The starting design was a 70-residue minibinder against a biotin/lipoyl-binding protein from Terriglobia.

Target sequence (possibly a single domain): MKWHVTVSGRASEFSLERNGHECHFRFSGHPNRTASVVEVEPGIYSVLLDGRSYEAKIVPAQDGWYVDVGGCHLAVGVRDPRDAGPDAETVEAHGVQSIASPMPGKVVRVLVAEGDPVVAGQGIVVVEAMKMQNEMQAPRTGRIASLRAREGATVSAGEVLAILE

Starting binder: SYDFTLDIFPAGGGYEVYIPLQAMEEAIRREAREEGLSEAEAEEAVRAFRRDLRFMLIMLALEQAISSNQ

The binder's first strand paired with the backbone of target H4, T6 and S8, and its second with target H73, A75, G77 and R79. Its second helix lay across a largely hydrophobic face that included target W3, F14, F27 and L74. All structures and binding effects described here were predicted computationally rather than measured. Each mutant was built on and compared with the incumbent, the best design up to that point, and substitutions were carried forward only where stated.

## Mutant 1: L60N/L62F

In the second helix, binder L60 had rested on target F27, and L62 on target Y54 and V69. Our model estimated that L60N/L62F greatly diminished binding. The binder could not be placed reliably. Burying a polar amide or crowding in a larger ring could each have been responsible.

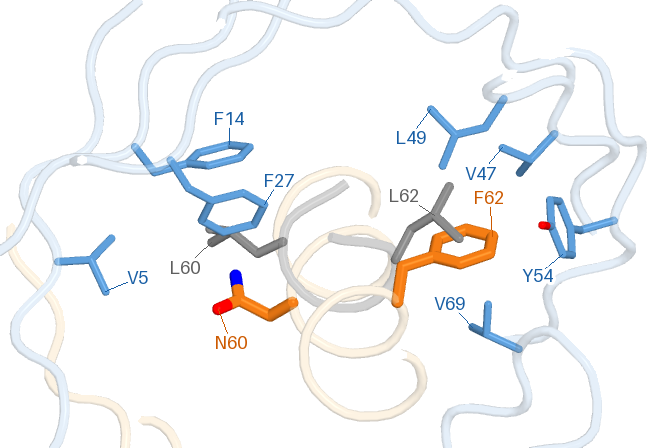
L60N and L62F near target F27, Y54 and V69, with old side chains gray, new ones orange and target residues blue. In every panel, a dashed line is a polar contact in that particular model; the text follows the consensus of the predictions, so the two can differ.

## Mutant 2: G12V/A61G

Binder loop residue G12 had grazed target E135, while helical A61 sat against target C72 and L74. In silico, the G12V/A61G mutant's affinity was on par with the incumbent's. Both new residues made only glancing contacts, suggesting that the alanine methyl was dispensable.

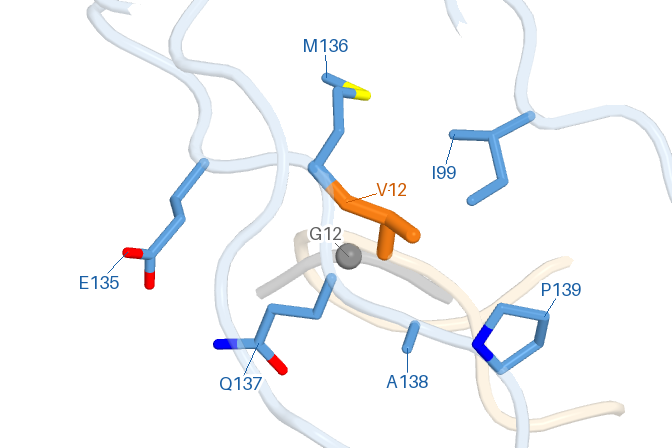
G12V near target E135 and Q137.

## Mutant 3: S1E/Q64S

The binder's terminal S1 had brushed target K2, and helical Q64 target V7 and C72. Introduced into the binder, S1E/Q64S gave a predicted affinity that was compromised. E1 still brushed target K2, but S64 no longer reached target V7, and the first strand lost a backbone hydrogen bond to target H4. That loosening may have mattered, although its cause was unclear.

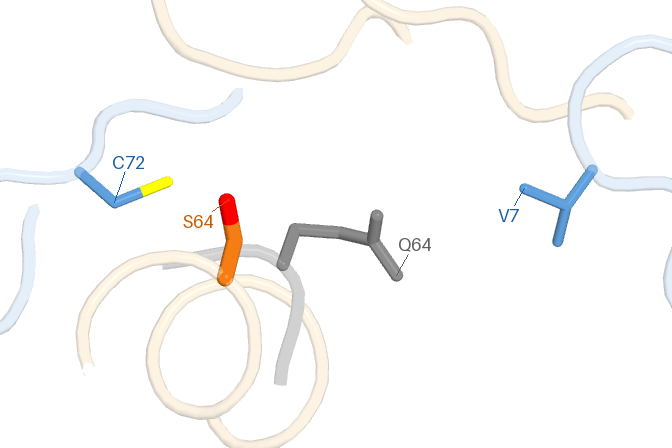
Q64S beside target V7 and C72.

## Mutant 4: F4Y/D7T/M59L

On the first strand, F4 had lain against target W3 and D7 had skimmed target T6; helical M59 met target F14, F25 and A35. Our model estimated that F4Y/D7T/M59L left binding essentially unchanged. Y4 lost contact with target W3 and backbone pairing with H4, while L59 retained both phenylalanines. A new contact between binder A65 and target C72 may have partly compensated.

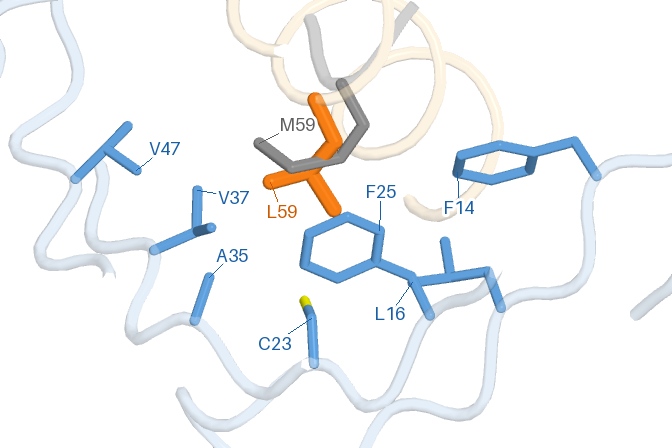
M59L among target F14, F25 and A35.

## Mutant 5: I19G/M56S

Second-strand I19 had covered target V76, and helical M56 target W3 and F14. In silico, affinity declined for I19G/M56S relative to the incumbent. S56 hydrogen-bonded to target W3, but the binder shifted and its second strand lost backbone pairing. Glycine, flexible and lacking a side chain, probably undermined that strand.

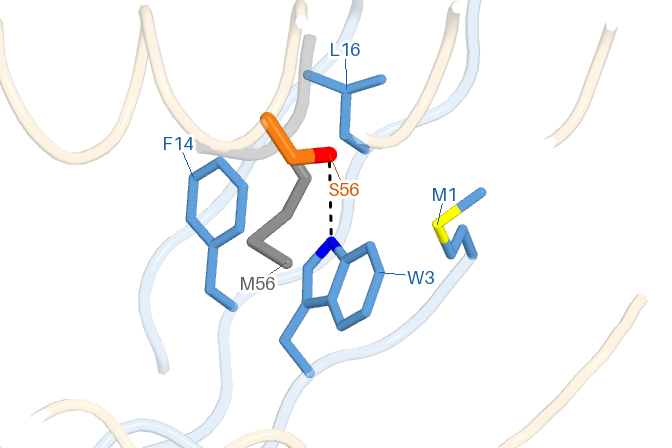
M56S beside target W3 and F14.

## Mutant 6: A61W

Binder A61 had pointed its methyl toward target C72 and L74. Introducing A61W compromised the predicted affinity. The indole reached target V69 and L74, but the binder moved, breaking backbone bonds to target H73 and A75. The site appeared too tight for so large a ring.

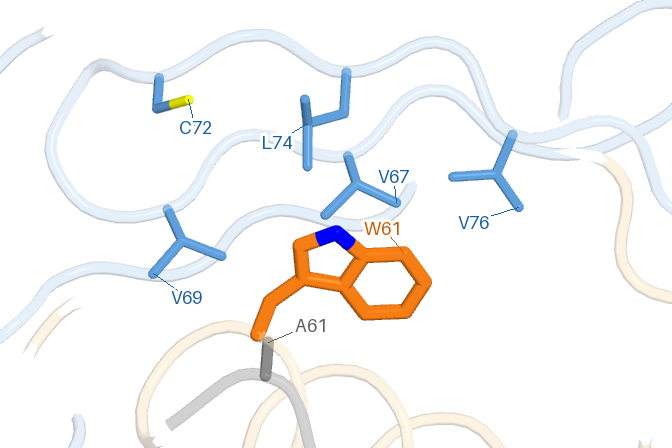
A61W among target V69, C72 and L74.

## Mutant 7: D7H/V17I/A61Y

Binder D7 had lightly touched target T6, second-strand V17 had lain on target L74 and V76, and A61 on target C72 and L74. Our model estimated that D7H/V17I/A61Y diminished binding. H7 hydrogen-bonded to target T6, while I17 paired with target G77 and R79, two residues out of register. Given the A61W result, the bulky tyrosine was a plausible cause, though it was not isolated.

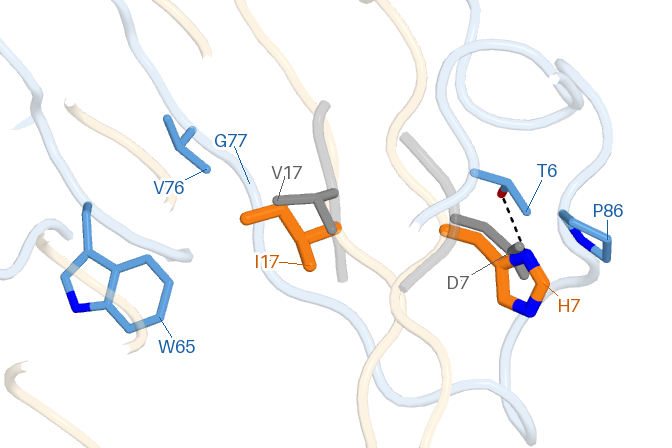
V17I and D7H near target T6, V76 and G77, with the old binder laid onto the new pose.

## Mutant 8: Y15D/F55S

Second-strand Y15 had bridged target V7 and C72, and helical F55 had nestled against target R18, C23 and V37. In silico, the Y15D/F55S mutant's affinity fell below the incumbent's. D15 kept only a backbone bond to target A75, and S55 hydrogen-bonded to target R18. Small polar groups apparently could not replace the lost aromatic surface.

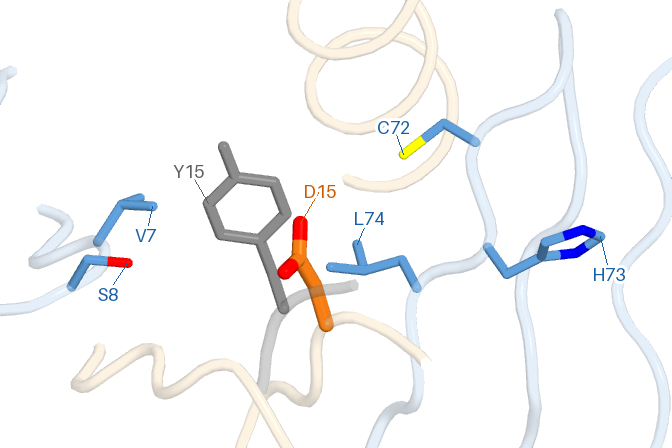
Y15D near target V7, C72 and H73.

## Mutant 9: G13N/Q64W

Binder loop residue G13 had skimmed target H73 and E135, and Q64 target V7 and C72. Introduced together, G13N/Q64W gave a computed affinity that was conserved. N13 remained peripheral and W64 settled against target V7, a gain perhaps offset by contacts lost elsewhere with target S8 and L74.

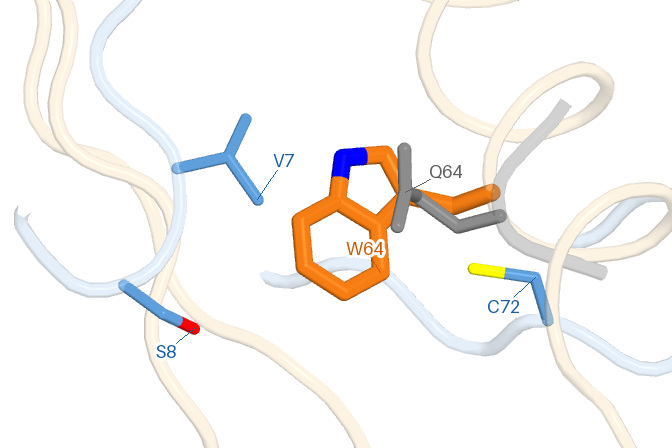
Q64W beside target V7, S8 and C72.

## Mutant 10: D7F/L21W

Binder D7 had grazed target T6, and first-helix L21 had leaned on target V78. Our model estimated that D7F/L21W weakened binding. F7 lay against target T6 and W21 against target D80, but the second strand slipped out of register, possibly to accommodate one or both rings.

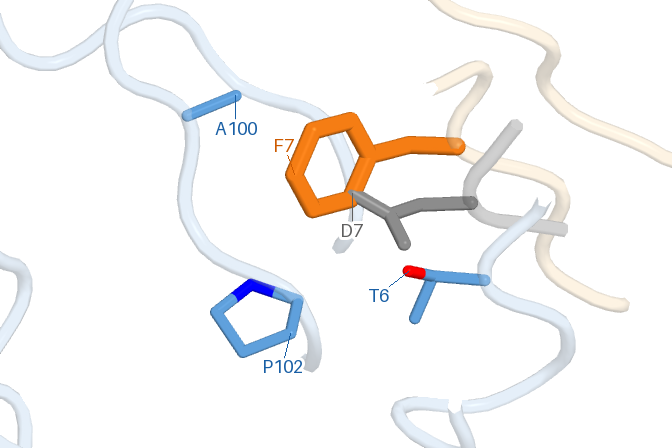
D7F near target T6, A100 and P102, with the old binder laid onto the new pose.

## Mutant 11: I19G/F49T/M56S

Binder I19 had contacted target V76, helical F49 target M1 and W3, and M56 target W3 and F14. In silico, I19G/F49T/M56S lowered affinity relative to the incumbent. T49 retained only target M1, and S56 again bonded to target W3. The binder shifted and lost pairing with target H73 and A75, consistent with glycine destabilizing the second strand.

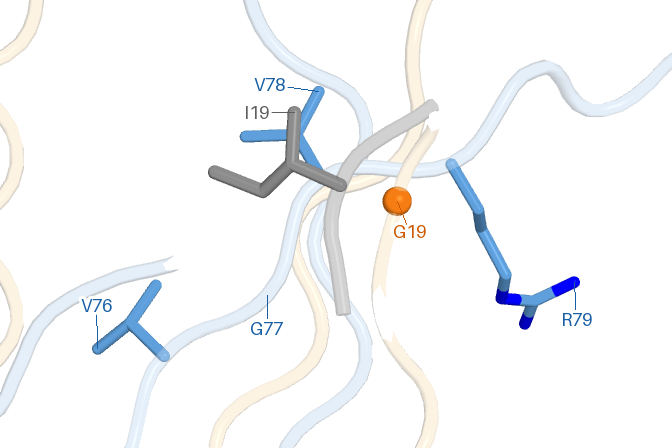
I19G alongside target V76, G77, V78 and R79.

## Mutant 12: F4L

Binder F4 had rested on target W3 and paired with target H4. With F4L introduced, the predicted affinity was conserved. Leucine preserved both interactions, suggesting that an aromatic ring was unnecessary here.

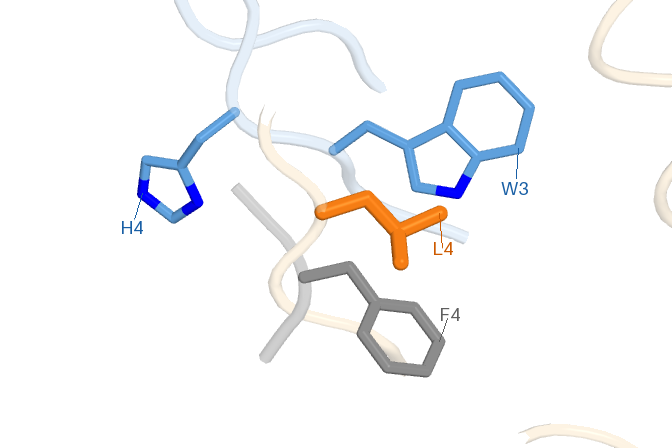
F4L beside target W3 and H4.

## Mutant 13: M56S/S67R

Binder M56 had lain against target W3 and F14, whereas S67, late in the same helix, had no persistent partner. Our model estimated that M56S/S67R boosted binding, and this mutant became the incumbent. S56 hydrogen-bonded to target W3, binder M59 and L60 gained contacts with target L16 and F14, respectively, and R67 merely brushed target R10. Serine may have satisfied the indole NH while letting its neighbors settle closer, although its effect was not isolated. Both earlier M56S mutants had also carried I19G, which probably explained their decline.

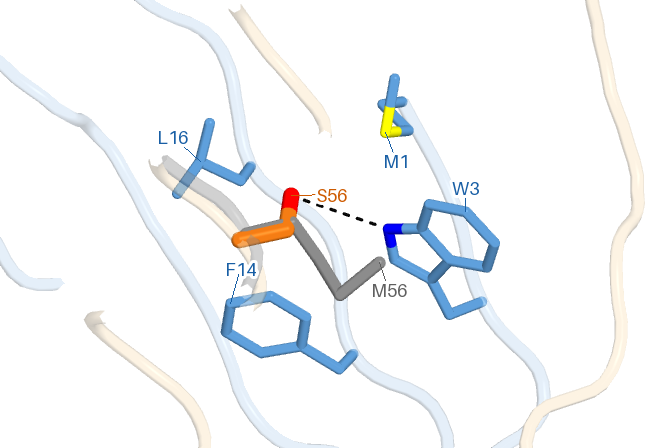
M56S among target W3, F14 and L16.

## Mutant 14: I8A

First-strand I8 had covered target V5 and V7 and paired with target T6 and S8. In silico, the I8A mutant's affinity declined relative to the new incumbent. Alanine held no lasting contact, even through its backbone, implying that the branched side chain had anchored this end of the strand.

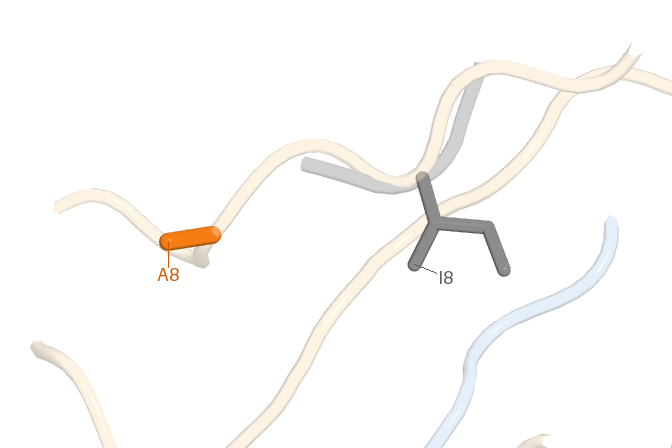
I8A, with the old binder laid onto the new pose and no target residue close enough to draw.

## Mutant 15: G12N/L60I/E63Q

Binder G12 had skimmed target E135, and L60 had met target V5, F14 and F27. Helical E63 had contacted target F27 and formed a salt bridge with target R33. Introduced into the binder, G12N/L60I/E63Q gave an improved predicted affinity and was carried forward. I60 kept the same partners, Q63 kept target F27 without the salt bridge, and N12 made no stable contact. Isoleucine may have fitted the hydrophobic patch better, but the contacts did not clearly explain the gain.

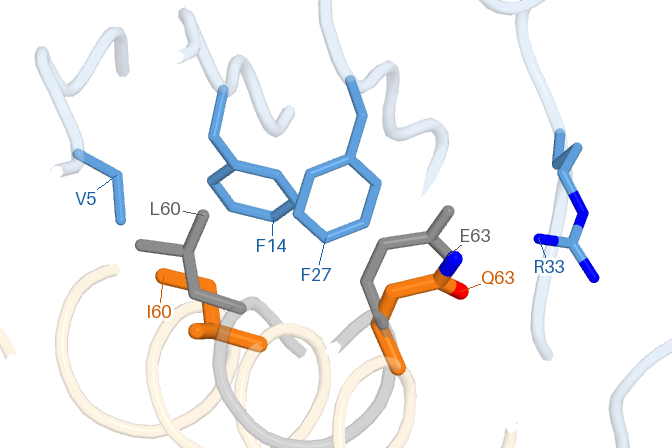
L60I and E63Q near target V5, F14, F27 and R33.

## Mutant 16: D7V

Binder D7 had made only slight contact with target T6. Our model estimated that D7V diminished binding. Valine touched the same residue just as lightly, leaving the decline unexplained.

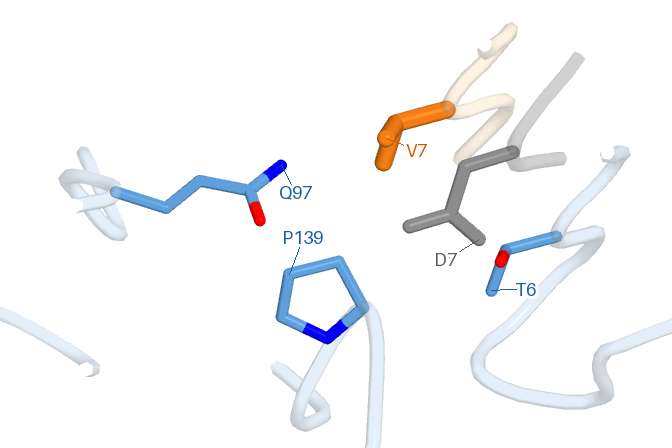
D7V near target T6, Q97 and P139.

## Mutant 17: P20F

Binder P20, in the loop after the second strand, had lacked any regular target contact. In silico, the P20F mutant's affinity improved over the incumbent's, and the substitution was kept. The ring lay against target R79, D80, P81 and N134, while neighboring binder I19 gained contacts with target W65 and V78. Phenylalanine probably covered unused surface and steadied the end of the strand.

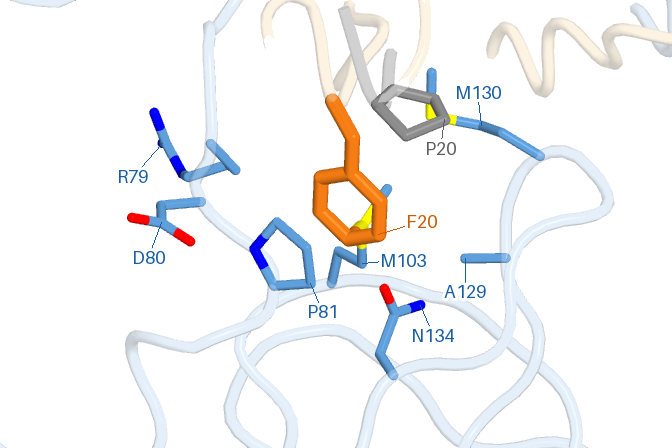
P20F beside target R79, D80, P81 and N134.

## Final design and target preferences

The best design carried G12N/P20F/M56S/L60I/E63Q/S67R. It was predicted to bind far better than the starting design, and its interface was modelled with confidence.

Final binder: SYDFTLDIFPANGGYEVYIFLQAMEEAIRREAREEGLSEAEAEEAVRAFRRDLRFSLIMIALQQAIRSNQ

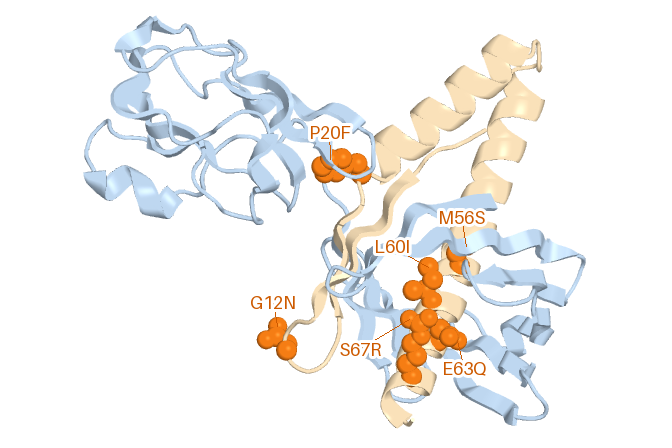
The final complex, with the target pale blue, the binder pale orange and side chains that differ from the start as orange spheres.

The predictions favored two binder strands held in register along target residues 4–8 and 73–79, supported by nonpolar or aromatic side chains at binder I8, Y15, V17 and I19 and followed by an aromatic ring at position 20. Single substitutions supported I8 and F20 most directly, while position 4 accepted either leucine or phenylalanine.

On the binder's second helix, the predictions favored hydrophobic residues at 55, 59, 60 and 62 and a small residue at 61. A serine at 56 bonded to target W3 was favored in combination with R67, and the salt bridge to target R33 appeared dispensable. Tryptophan at 61, alanine at 8 and valine at 7 were each disfavored, as were combinations that put glycine at 19, placed small polar residues at 15, 55 or 60, or pushed the second strand out of register.